The target was an Rrf2 family transcriptional regulator from Actinomycetota.

Target sequence: MRMSAKAEYAVRAMIQLATVPDGTLVKTDDLAQAQGIPPQFLVDILTNLRTDRLVRSHRGREGGYELARPGKDISIADVLRCIDGPLASVRDIGLGDLPYSGPTAALTDVWRALRASMRSVLEETTLADVATGSLPKHVAQLADDYRKQESQRHGTARTGD

Starting minibinder: GVSEEDLEYSAALLRNAGNIDEEDLYGYWKQFRIFHENGYLERARELAEVFIRVFEEKKLENKPQLKAHYEDIKALLAAQ

The two are predicted to dock like this:
Amino acid sequence: MRMSAKAEYAVRAMIQLATVPDGTLVKTDDLAQAQGIPPQFLVDILTNLRTDRLVRSHRGREGGYELARPGKDISIADVLRCIDGPLASVRDIGLGDLPYSGPTAALTDVWRALRASMRSVLEETTLADVATGSLPKHVAQLADDYRKQESQRHGTARTGD
Amino acid sequence: GVSEEDLEYSAALLRNAGNIDEEDLYGYWKQFRIFHENGYLERARELAEVFIRVFEEKKLENKPQLKAHYEDIKALLAAQ
């Protein structure tokens, strides 16, 4: 379950757009520079985002891009879906339509649990949450738990020495 | 144009339309756009009909992005 480079760029571009006041247009070149996004990828990214009604574009010298709705109403999942399609997709078909049987019959529910877990993080986190650094409590807790486990020592000390 | 990979993907979506959850609708939307934008209006309509049916059955009006896609599908079909 790997996020594409294009989707990662799209998420960064959208968060950058969420940092400006409503009604402020951001030019494509400024957006590319601010986030270090190759301009050729960003043009394509913005086209997809516009088609999905996640951004609006305005033509002309005073033109640029803005979010199509407030950053608090756009999730990280919305952006990923625009670029990469459904979260936790297996063989590009519905999870309930995967042909598991016998010893593999429980795999459908493993994939459903994975999808639910991804949605609980990505659907619940908005562009505004990231832009302000104020993540949902359960997301912040998961990230904190993961960081603590990585930094924990697994020394050779034994209980009862 | 429409690639052979897109033809195979859309065919798989249409064959497997019986057990679609909310998340799967984003796949139907993306394929609808591809076929509609490239003038394959019959295949686009088939994909759209599945999206509309599942959206309405699961009453997804409270999901802003899916609602936006639903509205776009309805508008694009009405313009034909």

All structures and outcomes here were predicted by computer, and none was confirmed by experiment.

## Design 1

The first replacements in the binder were tyrosine 26 to lysine and tryptophan 29 to tyrosine. The original rings hydrogen-bonded to target Arg81 and Asp52, respectively. The change seemed to hurt predicted binding badly. No reliable bound arrangement emerged, suggesting that at least one ring anchored the interface. The starting sequence remained the template, the best design so far.

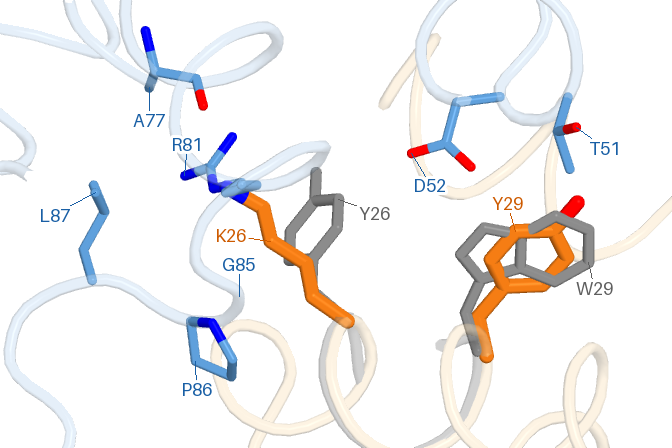
Tyrosine 26 to lysine and tryptophan 29 to tyrosine, overlaid on the earlier pose near target Asp52 and Arg81, with old side chains gray, new ones orange and target residues blue. The close-ups each come from a single predicted structure, whose polar contacts are dashed; the text follows the consensus of the predictions, so the two can differ.

## Design 2

Aspartate 24, paired with target Arg115, went to glutamate, and glutamine 65, hydrogen-bonded to target Asp52 and Arg69, to methionine. What this did to modelled binding was leave it about the same. Glu24 kept the salt bridge, while Met65 lay against target Asp52, Leu54 and Asp78, its packing perhaps offsetting the lost hydrogen bonds.

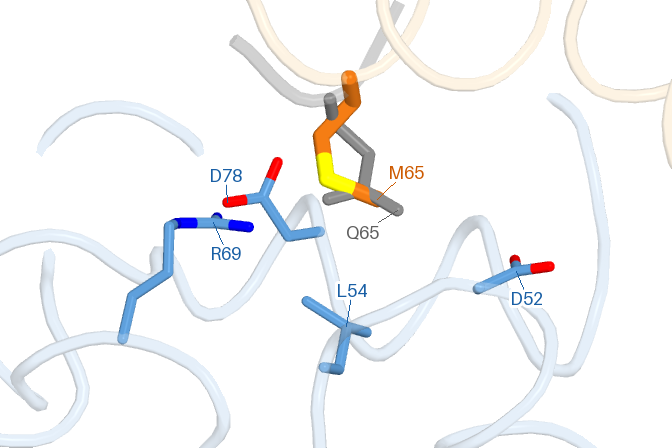
Glutamine 65 to methionine, among target Asp52, Leu54, Arg69 and Asp78.

## Design 3

Alanine 12, which grazed target Ile93, went to arginine, and glutamate 22, salt-bridged to target Arg119, to tyrosine. The computed binding call was a gain, making this the template. Arg12 reached target Ile93 and the Arg91 backbone, while Tyr22 packed against and hydrogen-bonded to target Arg119 and Glu123. A neutral, polar ring may suit those opposite charges better than an acid, though either replacement could have been responsible.

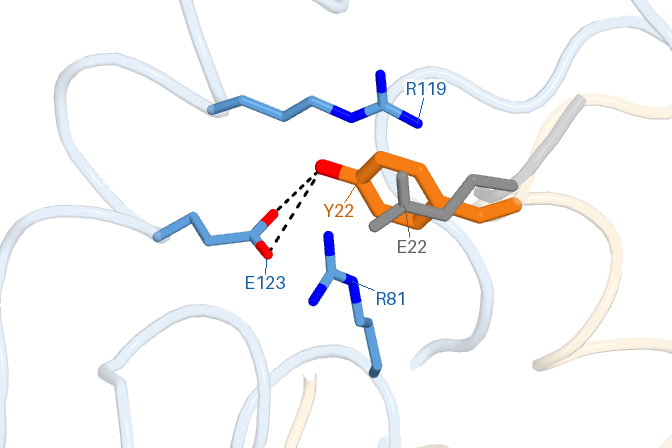
Glutamate 22 to tyrosine, beside target Arg119 and Glu123.

## Design 4

Glycine 27, which skimmed target Pro86, went to asparagine, and aspartate 72, paired with target Arg53, to serine. The change seemed to help predicted binding, and both replacements joined the template. Asn27 rested on Pro86, and Ser72 hydrogen-bonded to Arg53, which also met binder Trp29. The added packing may have outweighed the lost salt bridge.

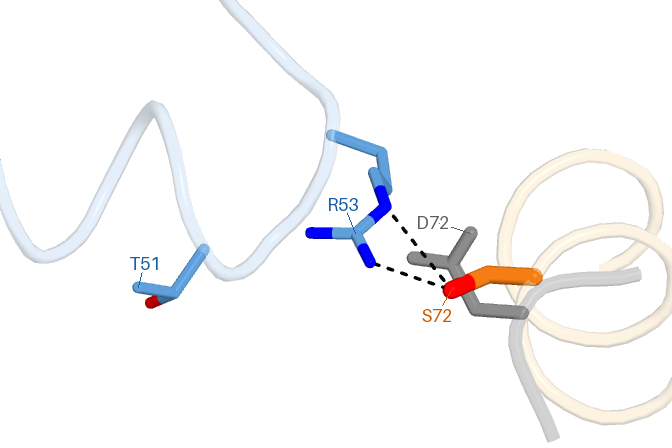
Aspartate 72 to serine, near target Thr51 and Arg53.

## Design 5

Alanine 68, at the fringe of target Arg53 and Arg69, went to histidine, and serine 72, bonded to Arg53, to lysine. What this did to modelled binding was weaken it sharply. Neither new residue held a lasting contact, possibly because bulk and positive charge fit poorly beside these arginines.

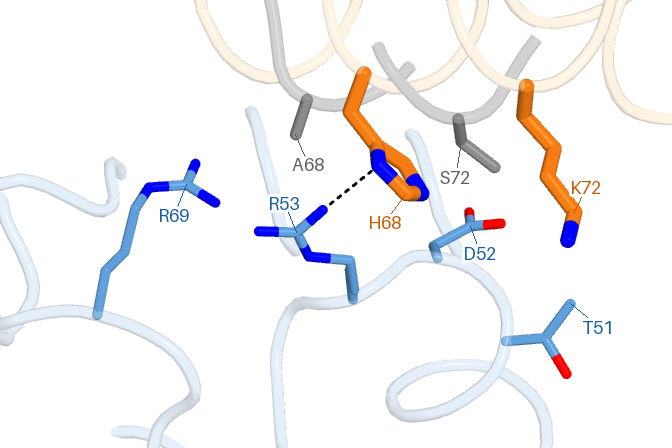
Alanine 68 to histidine and serine 72 to lysine, near target Arg53 and Arg69.

## Design 6

Glutamate 23 went to aspartate and proline 64 to asparagine. Glu23 had bridged target Arg81 and Arg119 and bonded to the Leu87 backbone, while Pro64 touched target Arg69. The computed binding call was a loss. Those contacts survived, leaving the cause unclear, although binder Tyr26 lost its hydrogen bond to Arg81.

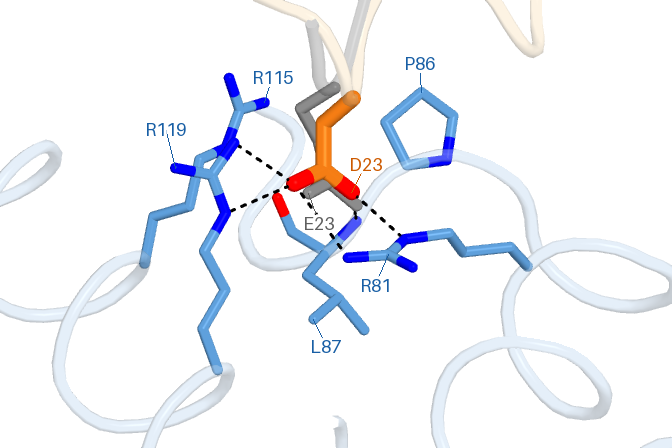
Glutamate 23 to aspartate, among target Arg81, Leu87 and Arg119.

## Design 7

Glutamate 23 to aspartate recurred, now with arginine 33 to glutamate. Arg33 had bonded to the target's Thr51 backbone, close to the similarly charged Arg53. The change seemed to hurt predicted binding. Glu33 gained a salt bridge to Arg53, but binder Tyr26 again lost its hydrogen bond, casting suspicion on the shorter acid common to both designs.

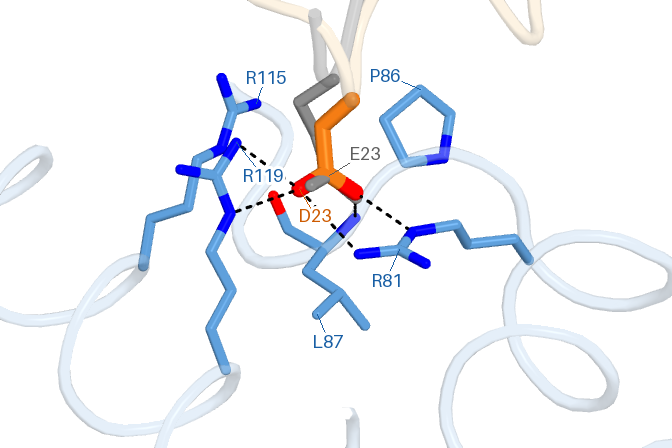
Glutamate 23 to aspartate, with target Arg81, Pro86 and Arg115.

## Design 8

Tyrosine 22, bonded to target Arg119 and Glu123, went to aspartate, and glutamine 65, bonded to target Asp52 and Arg69, to asparagine. What the pair did to modelled binding was weaken it. Asp22 paired only with Arg119, and Asn65 no longer met target Asp52 or Leu54, so lost reach was a plausible cause.

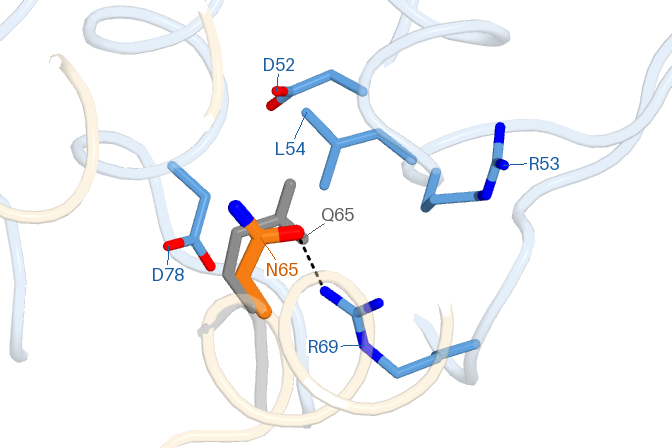
Glutamine 65 to asparagine, near target Asp52, Leu54 and Arg69.

## Design 9

Lysine 30 and lysine 63 both went to methionine. Lys30 had bonded to the backbone of target Arg81 and Cys82, and Lys63 had paired with target Glu123. The computed binding call was a heavy loss. Met30 touched target Gly85 and Met63 hardly reached Glu123. Methionine approaches lysine in length but lacks the charged amine that made those bonds, a likely explanation.

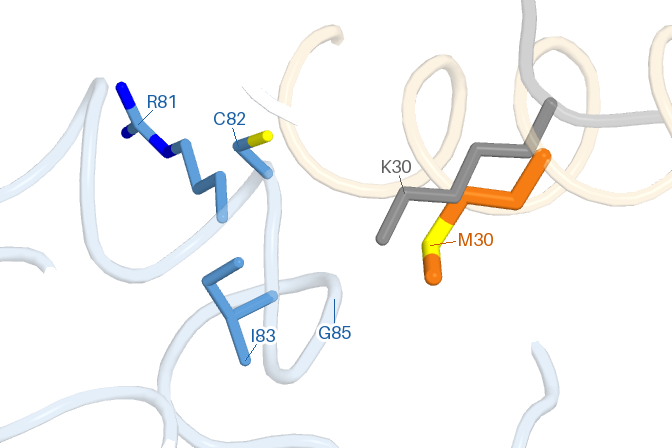
Lysine 30 to methionine, beside target Arg81, Cys82 and Gly85.

## Design 10

Glutamate 23, between target Arg81 and Arg119, went to glycine, and arginine 33, against target Thr51, to histidine. The change seemed to hurt predicted binding severely. Gly23 lost both salt bridges, and His33 found no stable partner. Removing the acid probably mattered, and glycine may also have loosened the helix.

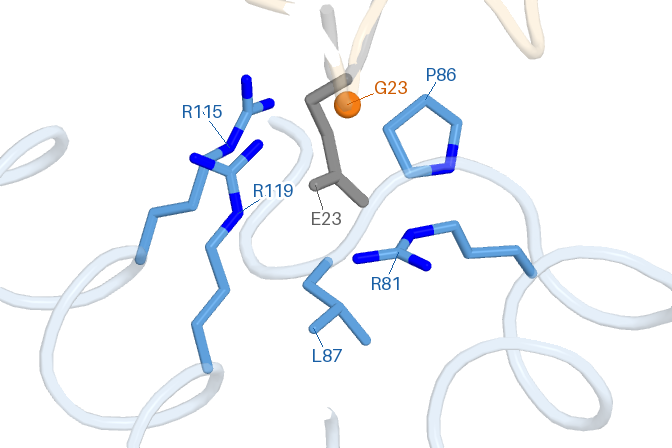
Glutamate 23 to glycine, near target Arg81, Pro86 and Arg119.

## Design 11

Tyrosine 22, bonded to target Arg119 and Glu123, went to histidine, and tyrosine 26, bonded to target Arg81, to tryptophan. What this did to modelled binding was weaken it. His22 kept only its packing on Arg119. Trp26 spread over target Arg81, Cys82, Gly85 and Pro86, but binder Lys30 lost its backbone bonds there, perhaps crowded out.

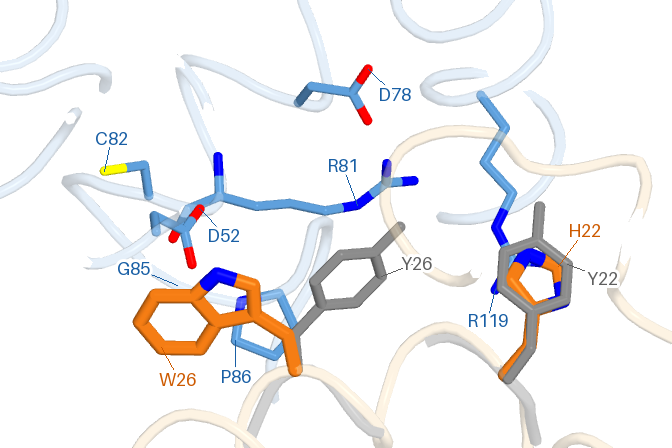
Tyrosine 22 to histidine and tyrosine 26 to tryptophan, with target Arg81, Cys82 and Arg119.

## Design 12

Tryptophan 29, touching target Asp52 and Arg53, went to phenylalanine, and arginine 33, on target Thr51, to proline. The computed binding call was a large loss. Both positions nearly or wholly disengaged. Phenylalanine cannot donate tryptophan's hydrogen bond to Asp52, and proline may have distorted the helix.

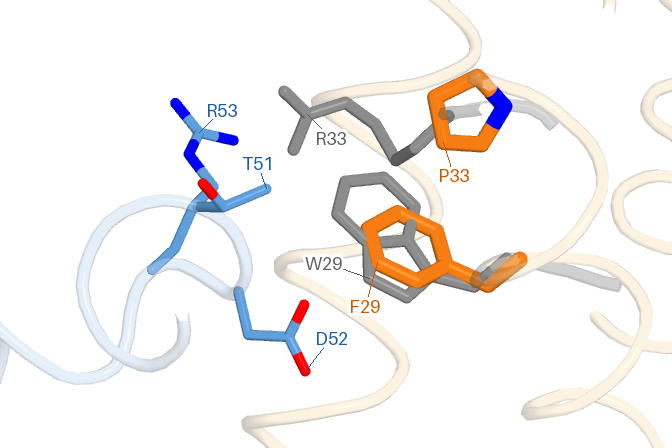
Tryptophan 29 to phenylalanine and arginine 33 to proline, by target Thr51, Asp52 and Arg53.

## Design 13

Tyrosine 22, spanning target Arg119 and Glu123, went to glutamate, and proline 64, on target Arg69, to leucine. The change seemed to hurt predicted binding. Leu64 added contact with target Asp73, but Glu22 only brushed Arg119, suggesting that the extra packing could not make up for tyrosine's bonds.

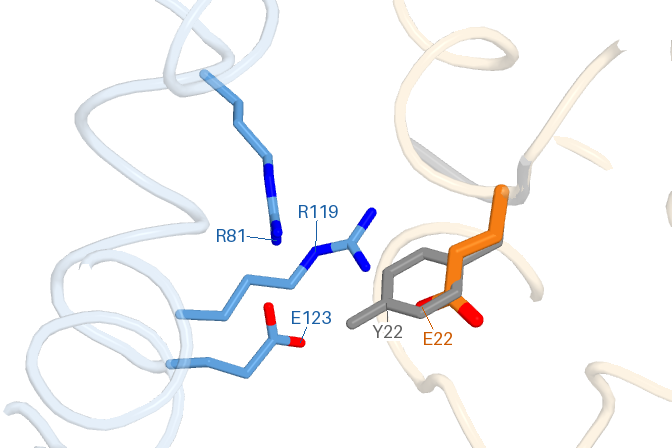
Tyrosine 22 to glutamate, near target Arg119 and Glu123.

## Design 14

Asparagine 19, a loop residue grazing target Asp97, went to leucine, and glutamate 23, bridging target Arg81 and Arg119, to glutamine. What this did to modelled binding was weaken it greatly. The binder could not be placed reliably. Glutamine has glutamate's size without its charge, so the charge may have been essential, although Leu19 could also have contributed.

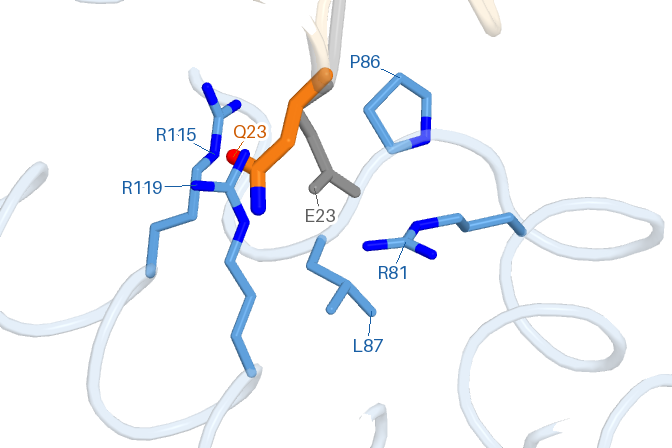
Glutamate 23 to glutamine, overlaid on the template's pose beside target Arg81 and Arg119.

## Design 15

Asparagine 16, against target Asp97, went to tyrosine, and serine 72, bonded to target Arg53, to arginine. The computed binding call was a loss. Tyr16 still touched Asp97, while Arg72 brought positive charge next to Arg53. Repulsion would also fit the earlier result with lysine here.

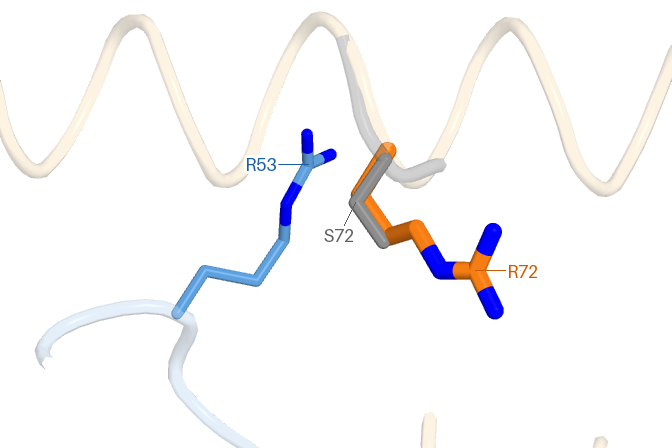
Serine 72 to arginine, beside target Arg53.

## Design 16

Lysine 30, on the backbone of target Arg81 and Cys82, went to histidine, and lysine 63, paired with target Glu123, to glutamine. The change seemed to hurt predicted binding badly. His30 made no persistent contact and Gln63 scarcely met Glu123. Polarity alone apparently could not replace at least one of these long, charged side chains.

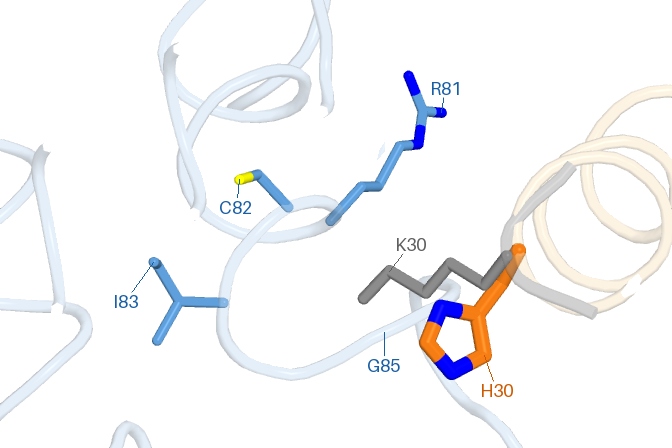
Lysine 30 to histidine, near target Arg81 and Cys82.

## Design 17

Tyrosine 22, bonded to target Arg119 and Glu123, went to glutamate, and arginine 33, bonded to target Thr51, to valine. What this did to modelled binding was leave it roughly unchanged, and the template stayed. Glu22 paired with Arg119 but sat near the negative Glu123. Val33 only grazed Thr51, yet removing a positive charge beside target Arg53 may have offset the loss of tyrosine.

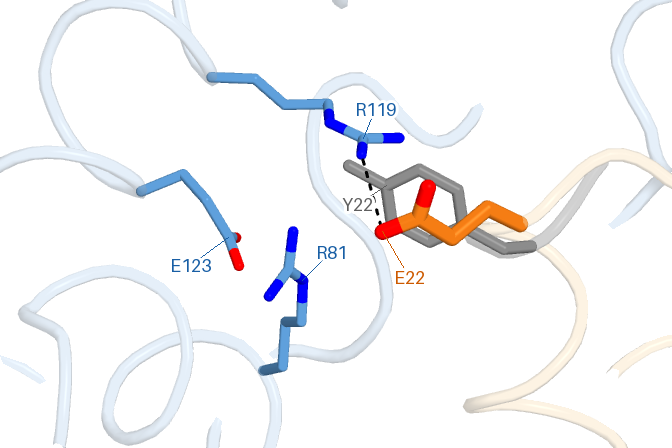
Tyrosine 22 to glutamate, with target Arg81, Arg119 and Glu123.

## Design 18

Tyrosine 9, bonded to the backbone of target Asp92, went to phenylalanine, and arginine 33, on target Thr51, to valine. The computed binding call was a gain, and both replacements were kept. Phe9 still packed against Asp92, whose backbone now bonded to binder Arg12. Relief of repulsion near target Arg53 may have helped, though valine was never tested alone.

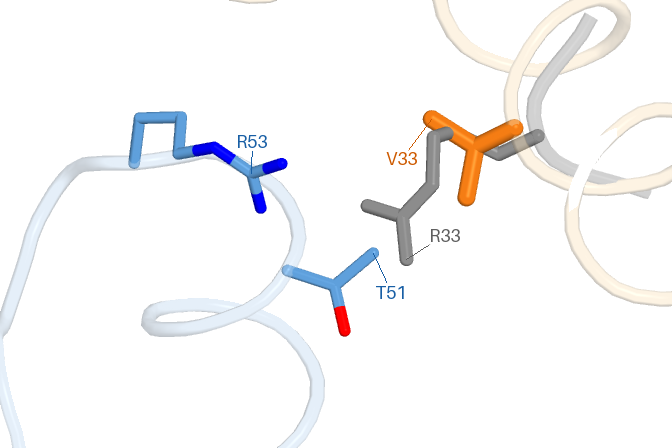
Arginine 33 to valine, beside target Thr51 and Arg53.

## What the predictions favored

Design 18 was the best overall, with predicted binding far better than the start. It carried Phe9, Arg12, Tyr22, Asn27, Val33 and Ser72.

Final sequence: GVSEEDLEFSARLLRNAGNIDYEDLYNYWKQFVIFHENGYLERARELAEVFIRVFEEKKLENKPQLKAHYESIKALLAAQ

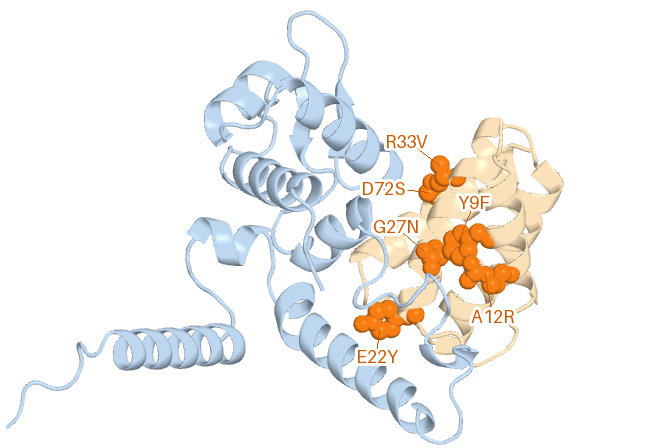
The final complex, with the target pale blue, the binder pale orange and the replaced side chains as orange spheres.

Because replacements came in pairs, preferences at single positions are inferences. The predictions favored an interface built on the binder's second helix, with a full-length acid, Glu23, between target Arg81 and Arg119. Around it they favored hydrogen-bonding rings: Tyr22 for target Arg119 and Glu123, Tyr26 for target Arg81, and Trp29 for target Asp52. Long polar side chains completed the interface, with Lys30 reaching the target's Cys82 backbone, Lys63 its Glu123, and Gln65 its Asp52 and Arg69.

Near target Arg53, the predictions preferred small, neutral residues at binder positions 33 and 72. They disfavored positive charge there, shortening or neutralizing Glu23, removing both interface lysines, and pairing a smaller ring at 29 with a proline in the same helix.